Q: The target is a nuclear transport factor 2 family protein from Sphingomonas: MKRIGLVAAVALAACTPAAKQPGGSKETAAAAATSARPSDGESEAYMRKAEEDWAALAVRQIPGLMERIIADDYVGVSSGGDVRDKAKQVAGEEADGTFVSSKLEYVHYRHFGDTVIAQGQESLKRADGKPDLQLIWNDIWMFRDAKWQVVASQDSVLPAKQ
The starting design is this 90-residue minibinder: SDDYYAIIDVLKDIVKEIKKKGPEKVSEDTMEEIFEKAVEKHPGLSDESEERLYRRVMRRLRVTGGKSEDMLPRLDRLIDFYFELAAQSQ

Computed backbone of the complex, before any changes:
């Protein structure tokens, strides 16, 4: 039977490279830590949905969204110059019928390991029939504690289209 | 254009008056007094803008039960919103 050839091949691999498995242990732990972060495609899909839902807060309530996606150390700057921490960002949003729909025009993602800069634009359709409000922004996402959260944001207003 | 900057001035005065009261809850009657005084200081509002602003302020009071720690962030967001509308108009 092939026991001698199989034993010799197993002994060769086990004796030489297996005896130095300190790298294997570190590599296994590193691989596990790396595999905890979703792929870039999965991360962008998550952020796209979150950014769409965030824009929709102008139109309807989405309970728990801001608490989930806003980091505890968040600092945001509104287009009006308001500086917000997490508590202020979570408490401040109020859908009061001013806007009837929201649309995420685009998001561009720039990946820097556990950090993503999501630059986007959104349109908010006004109930009064005036031109859509156009917001352009940067949201900085970080992967920490096995989740993506926004740690910083900056907004601006684009002029109305004619 | 619109009277957005007059609205912002009224809202800033409302925020200032709420801060002066400290951690006390703001009643509807007290908010109505604050609102009326703020509007008197800034006579540039149209009747339509004043009525709409009143509804927006009172909604935020009611949703928060008049708790200043919850109401102030919402009023600050409302101020920011009117800045956005003003900027859109330029």
């Amino acid at each position: 039977m092939k026991r001698i050839g199989l034993v010799a091949a197993v002994a060769l691999a086990a004796c030489t490279p297996a005896a130095k498995q300190p790298g294997g242990s570190k590599e296994t732990a590193a691989a596990a830590a790396t595999s905890a972060r979703p792929s870039d495609g999965e991360s962008e899909a998550y952020m796209r949905k979150a950014e769409e839902d965030w824009a929709a807060l102008a139109v309807r309530q989405i309970p728990g969204l801001m608490e989930r996606i806003i980091a505890d150390d968040y600092v945001g700057v509104s287009s009006g110059g308001d500086v917000r921490d997490k508590a202020k960002q979570v408490a401040g949003e109020e859908a009061d019928g001013t806007f009837v729909s929201s649309k995420l025009e685009y998001v561009h993602y720039r990946h820097f390991g556990d950090t993503v800069i999501a630059q986007g634009q959104e349109s908010l359709k006004r109930a009064d029939g005036k031109p859509d409000l156009q917001l352009i922004w940067n949201d900085i996402w970080m992967f920490r504690d096995a989740k993506w959260q926004v740690v910083a944001s900056q907004d601006s207003v684009l002029p109305a289209k004619q | 254009s619109d009277d957005y900057y007059a609205i912002i001035d009224v809202l800033k005065d409302i925020v200032k008056e709420i801060k002066k009261k400290g951690p006390e809850k703001v009643s509807e009657d007290t908010m109505e007094e604050i609102f009326e005084k703020a509007v008197e200081k800034h006579p540039g509002l149209s009747d339509e803008s004043e009525e709409r602003l009143y509804r927006r302020v009172m909604r935020r009071l009611r949703v928060t039960g008049g708790k200043s720690e919850d109401m102030l962030p919402r009023l600050d967001r409302l101020i920011d919103f009117y800045f956005e509308l003003a900027a859109q108009s330029q």
Where do they meet?

A: The binder's third helix faces an acidic target loop around Glu94 and Asp96. Its fourth helix runs past the target's Lys88 and Arg84 toward a hydrophobic patch at Leu133 and Val157. All structures and effects on binding here are computed, not measured.

Q: The first candidate is Asp76→Ile, in the fourth helix. What happens?

A: Computed binding goes down. Asp76 forms a salt bridge with the target's Lys88, whereas isoleucine only grazes the target's Asp82. The bridge probably outweighs any repulsion between the aspartates.

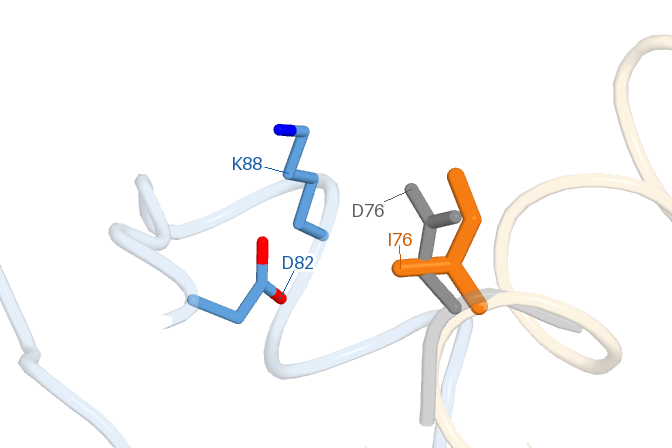
Asp76→Ile near the target's Asp82 and Lys88, with the old side chain gray, the new one orange and target residues blue. In every panel, a dashed line is a polar contact in that particular model; some don't hold up in repeat predictions, and the text doesn't count them.

Q: What about Arg59→Asn and Arg60→Asn in the third helix, with Glu84→Trp in the fourth?

A: Predicted affinity decreases sharply, and no reliable pose emerges. Asparagine cannot replace the arginines' salt bridges to the target's Glu94 and Asp96. Tryptophan may also crowd the spot where Glu84 hydrogen-bonds to the target's Ser79.

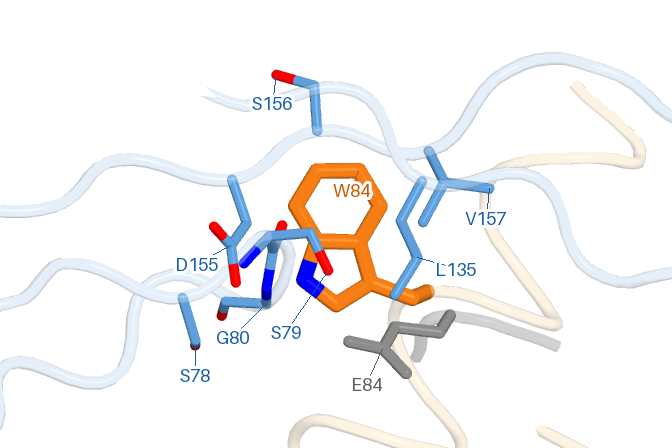
Glu84→Trp overlaid on the baseline pose, near the target's Ser79, Asp155 and Val157.

Q: And Glu84→Lys alone?

A: Computed binding goes up, making this the baseline. Lysine keeps glutamate's packing against the target's Leu133 and Val157, adds Leu135, hydrogen-bonds to Ser78 instead of Ser79, and forms a salt bridge with Asp155. A long carbon chain with a positive tip seems well suited to a hydrophobic patch beside an acid.

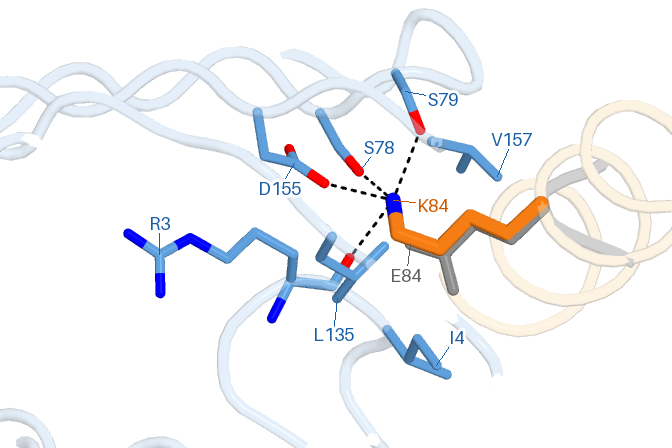
Glu84→Lys with the target's Ser78, Leu135, Asp155 and Val157.

Q: How do Arg56→Glu, Arg59→Glu and Pro73→Ser fare?

A: There is a large decrease in predicted affinity, with no dependable pose. These arginines pair with the target's Asp96 and Glu94, which would likely repel glutamates. Proline's packing against the target's Lys88 may matter too.

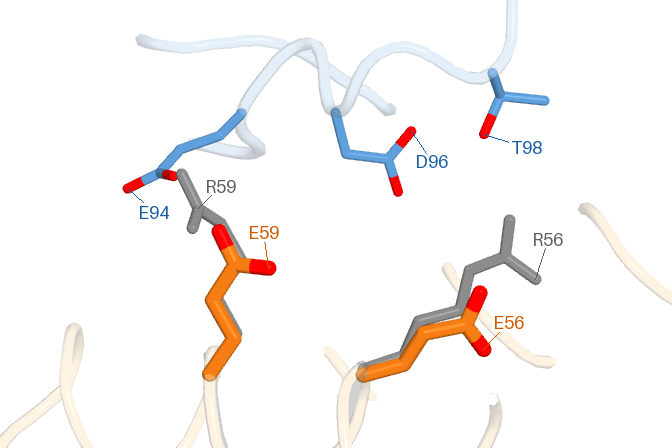
Arg56→Glu and Arg59→Glu overlaid on the baseline pose, beside the target's Glu94, Asp96 and Thr98.

Q: What about Lys84→Trp, Ala87→Leu and Gln88→Tyr, along the fourth helix?

A: Computed binding goes down steeply, and the placement is uncertain. Tryptophan cannot keep lysine's bridge to the target's Asp155, and three larger side chains may overfill the surface around its Leu133 and Val157.

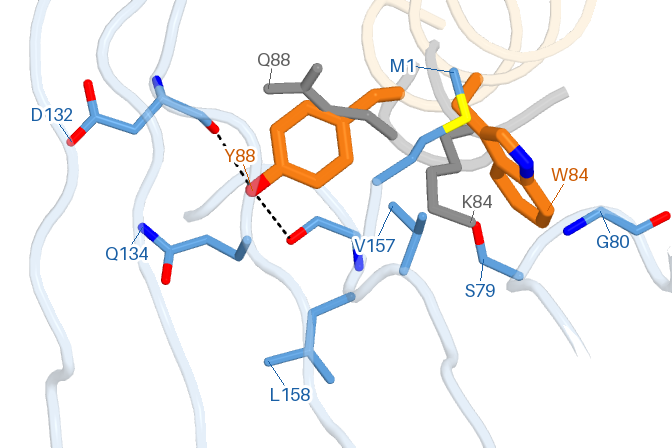
Gln88→Tyr and Lys84→Trp near the target's Ser79, Asp132 and Val157.

Q: What does Ser89→Asp do, at that helix's end?

A: Predicted affinity is essentially unchanged. Neither residue makes a lasting target contact, and the baseline stays.

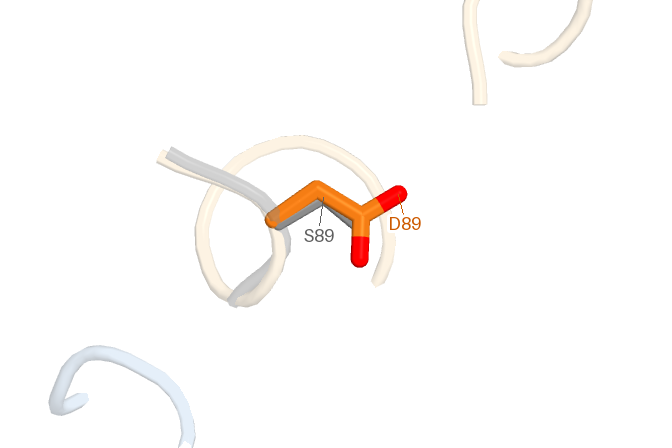
Ser89→Asp, with no target residue close enough to draw.

Q: And Arg77→Phe, Lys84→Asp and Gln88→Ala?

A: Predicted affinity decreases greatly. Phenylalanine packs broadly but lacks arginine's hydrogen bonds to the target backbone at Lys88 and Gln89. Alanine drops glutamine's hydrogen bonds to the target's Arg126, Pro131 and Asp132. Aspartate loses the bridge to the target's Asp155, a plausible cause, though not an isolated one.

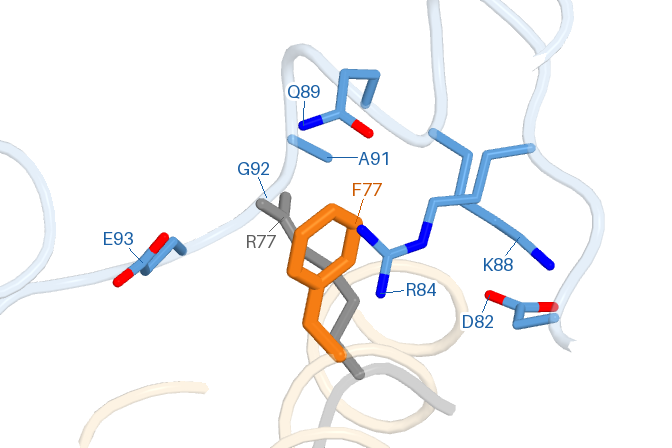
Arg77→Phe among the target's Arg84, Lys88, Gln89 and Glu93.

Q: What follows from Arg59→Pro, Arg60→Phe and Pro73→Gly?

A: Computed binding goes far down. Salt bridges to the target's Glu94 and Glu93 vanish, and glycine only brushes the target's Lys88, where Pro73 packs. Proline at 59 could also distort the third helix.

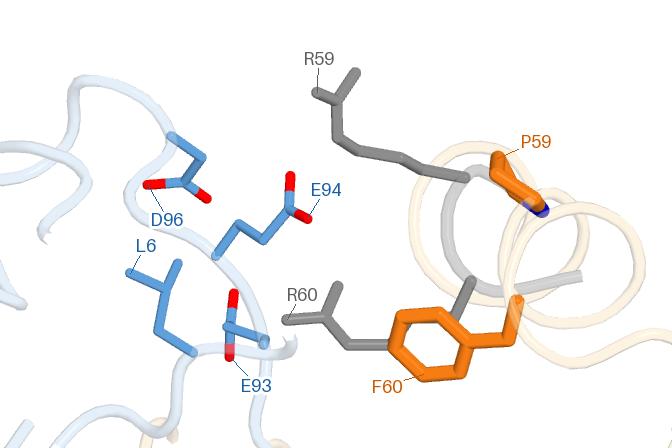
Arg59→Pro and Arg60→Phe near the target's Glu93, Glu94 and Asp96.

Q: How about Arg56→Gln, Arg59→Asn and Asp80→Gln?

A: The decrease in predicted affinity is large, and no pose is trustworthy. These amides can hydrogen-bond, but cannot supply the baseline's salt bridges to the target's Asp96, Glu94 and Arg84. Polarity without charge seems insufficient.

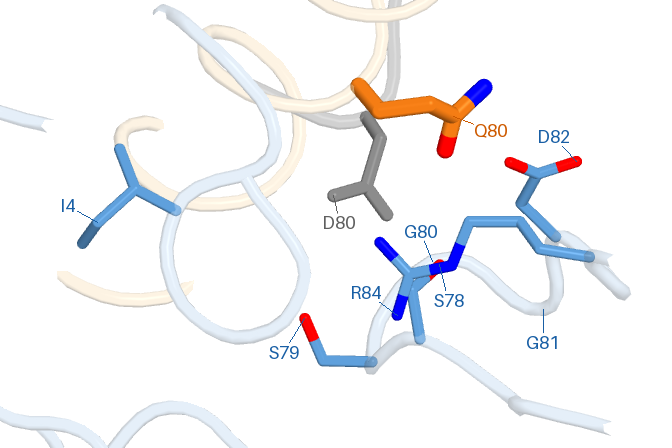
Asp80→Gln beside the target's Ser78, Asp82 and Arg84.

Q: And Phe83→Tyr, Lys84→Asp and Gln88→Met?

A: Computed binding goes down heavily. Tyrosine still rests on the target's Gly80, and methionine retains packing on its Leu133 while losing glutamine's side-chain hydrogen bonds. Aspartate again gives up the target's Asp155 and Leu135, strengthening the suspicion that lysine matters.

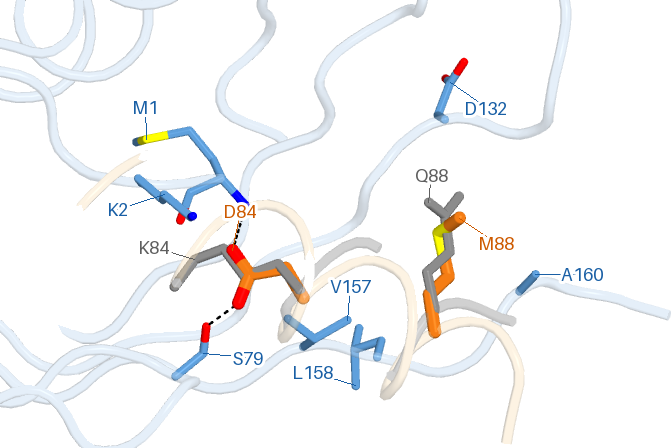
Gln88→Met and Lys84→Asp near the target's Ser79, Val157 and Ala160.

Q: What about Arg77→Phe, Lys84→Tyr and Leu85→Val?

A: Predicted affinity decreases steeply, leaving no credible pose. Leu85 only skims the target's Arg126, so the rings replacing Lys84's charge and Arg77's hydrogen bonds are likelier causes.

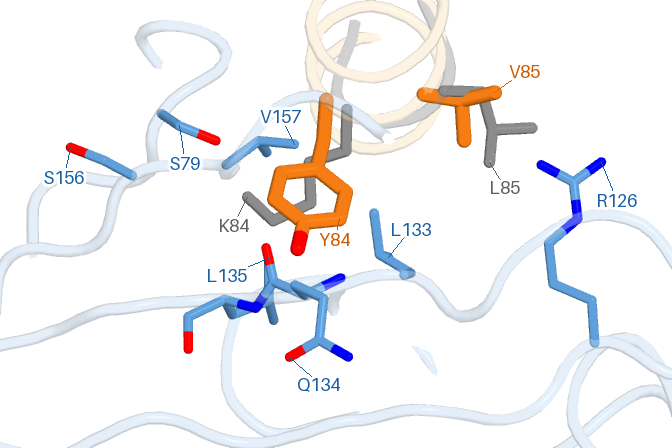
Lys84→Tyr and Leu85→Val overlaid on the baseline pose, near the target's Arg126, Leu133 and Leu135.

Q: How does a candidate with Arg74→Phe, Asp80→Arg and Gln88→Ala do?

A: Computed binding goes down a long way, without a settled pose. Arg74 has little contact in this baseline, but Asp80 hydrogen-bonds to the target's Ser78 and pairs with its Arg84. Reversing that charge probably brings repulsion.

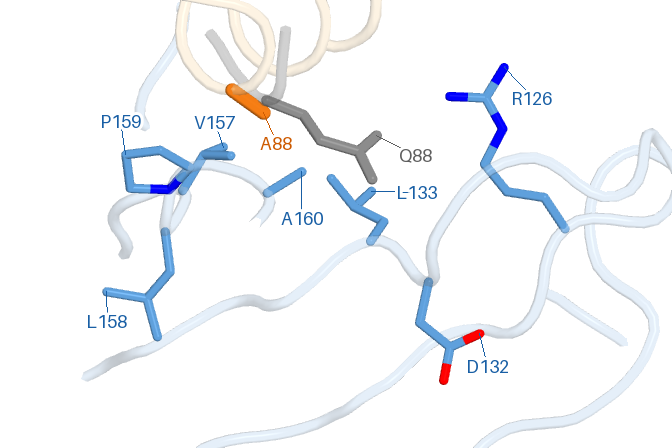
Gln88→Ala overlaid on the baseline pose, near the target's Arg126, Leu133 and Ala160.

Q: And Tyr4→Ser in the first helix, with Arg77→Gly and Gln88→Ala?

A: Predicted affinity holds about level, so the baseline stays. Tyr4's faint contacts disappear, glycine loses arginine's hydrogen bonds, and alanine keeps only a backbone hydrogen bond to the target's Ala160. Arg77 and Gln88 therefore look dispensable, although relieving repulsion from the target's Arg84 could offset some loss.

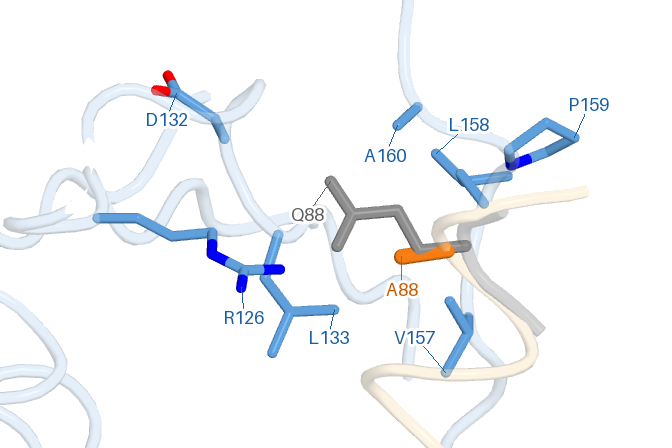
Gln88→Ala near the target's Arg126, Asp132 and Ala160.

Q: What about Asp76→Arg and Gln88→Ile, with Gln90→Phe at the binder's tail?

A: A large decrease in predicted affinity follows, with the pose unresolved. Gln90 hardly meets the target and Gln88 seems replaceable, so suspicion falls on arginine facing the target's Lys88, Asp76's partner.

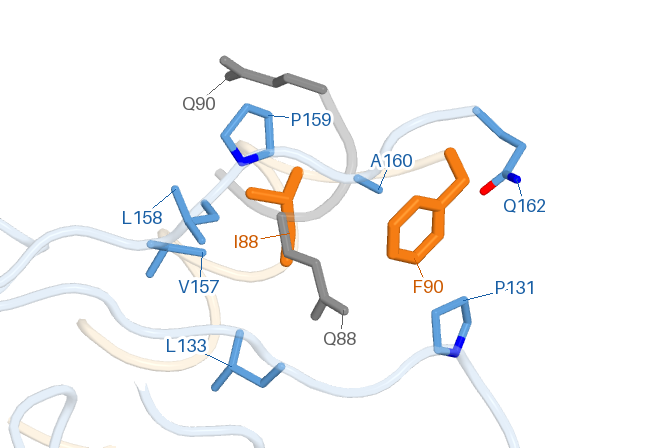
Gln88→Ile and Gln90→Phe near the target's Leu133, Pro159 and Ala160.

Q: And Ala87→Leu, Gln88→Ala and Ser89→Asp together?

A: Predicted affinity increases, and all three enter the baseline. Leucine takes over alanine's packing on the target's Val157, Ala88 gives up glutamine's hydrogen bonds, and Asp89 forms salt bridges with the target's Arg126 and Lys130. Since Ser89→Asp alone makes no steady contact, the neighboring mutations may help position it.

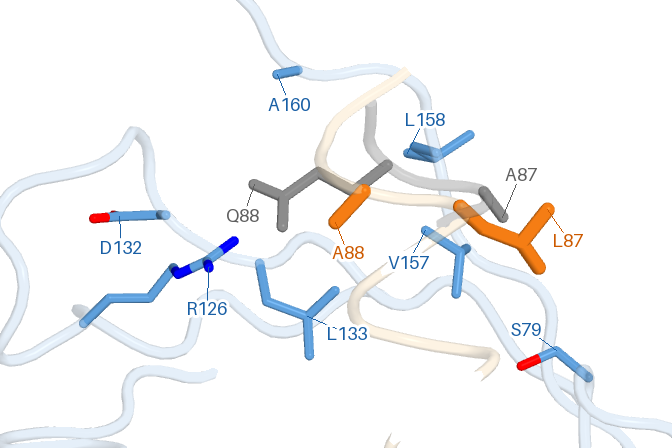
Gln88→Ala and Ala87→Leu near the target's Arg126, Leu133 and Val157.

Q: What about Ala6→Ile, Val63→Arg and Phe81→Ile, each in a different helix?

A: Computed binding goes up, and this becomes the baseline. Position 6 stays clear of the target, and Ile81 touches the target's Thr98 and Phe99 more lightly than phenylalanine. Unlike valine, Arg63 reaches the target, pairing with Glu93, while Arg60 regains an earlier bridge to the target's Asp96 and Arg59 leaves its Glu94. The extra positive charge plausibly helps, but no candidate isolates it.

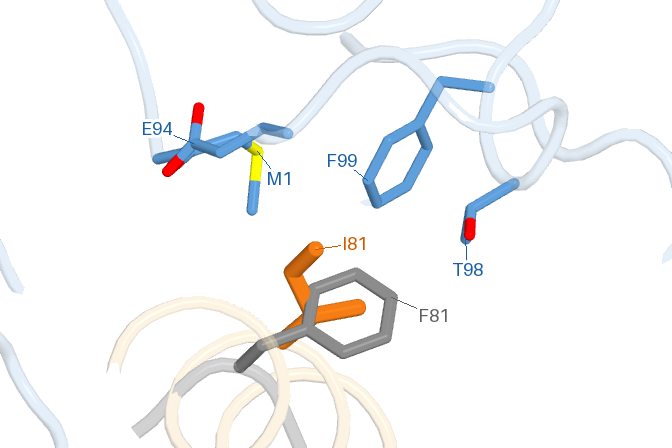
Phe81→Ile near the target's Met1, Glu94, Thr98 and Phe99.

Q: And Ser1→Val and Pro23→Glu in loops, with Glu48→Lys in the third helix?

A: Computed binding scarcely moves, and the baseline stays. None of these positions contacts the target steadily, before or after. A bridge from the binder's Asp2 to the target's Lys130 appears without evident benefit.

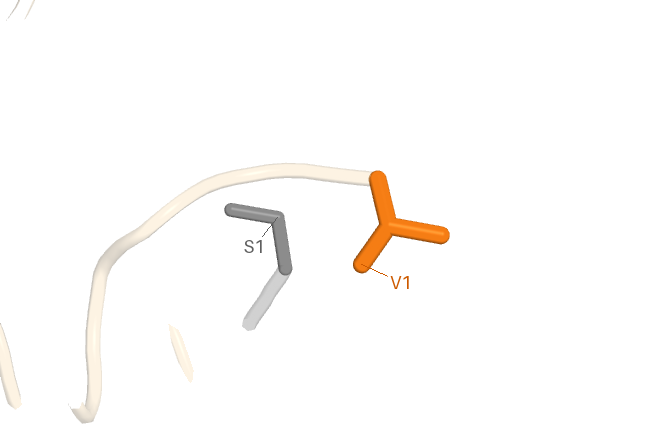
Ser1→Val, with the old binder overlaid on the new pose and no target residue close enough to draw.

Q: How about Arg63→Phe, Arg74→Tyr and Asp89→Arg?

A: Predicted affinity decreases sharply. Both arginines lose salt bridges to the target's Glu93, leaving the rings only to pack or brush against that loop. Arg89 loses aspartate's pairing with the target's Arg126 and Lys130. Each loss could contribute.

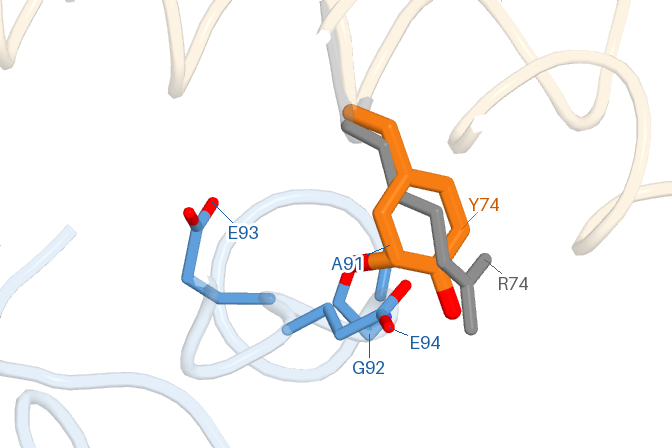
Arg74→Tyr beside the target's Gly92, Glu93 and Glu94.

Q: Which design comes out best?

A: The one carrying Ala6→Ile, Val63→Arg, Phe81→Ile, Glu84→Lys, Ala87→Leu, Gln88→Ala and Ser89→Asp. Its predicted affinity increases greatly over the start, and its interface is confidently modelled.
Its sequence is: SDDYYIIIDVLKDIVKEIKKKGPEKVSEDTMEEIFEKAVEKHPGLSDESEERLYRRVMRRLRRTGGKSEDMLPRLDRLIDIYFKLALADQ

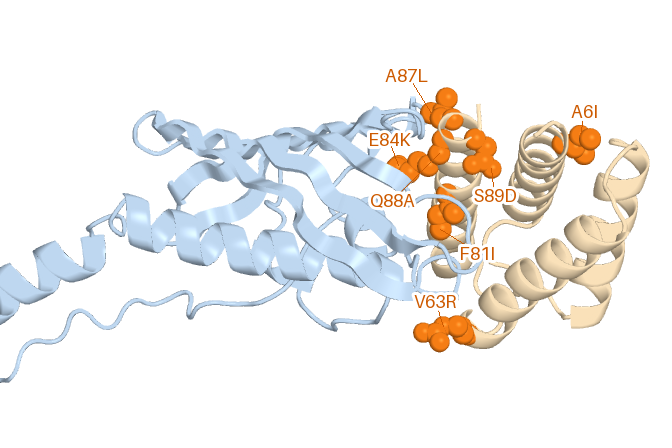
The final complex, with the target pale blue, the binder pale orange and side chains that differ from the start as orange spheres.

Q: What does this target want from a binder?

A: The predictions favor charges matched to each region. Arginines at binder positions 56, 59, 60, 63 and 74 serve the target's acidic loop at Glu93 and Asp96. Aspartates at 76, 80 and 89 meet the target's Lys88, Arg84 and Arg126/Lys130, respectively. Lysine at 84 has the clearest individual support, crossing the target's Leu133, Leu135 and Val157 to reach Asp155. Nearby, the predictions favor leucine at 87 and a small residue at 88, in combination with Asp89.

They disfavor neutralizing or reversing these charges, or putting an aromatic ring or an acid at 84, although most of that evidence comes from combined mutations.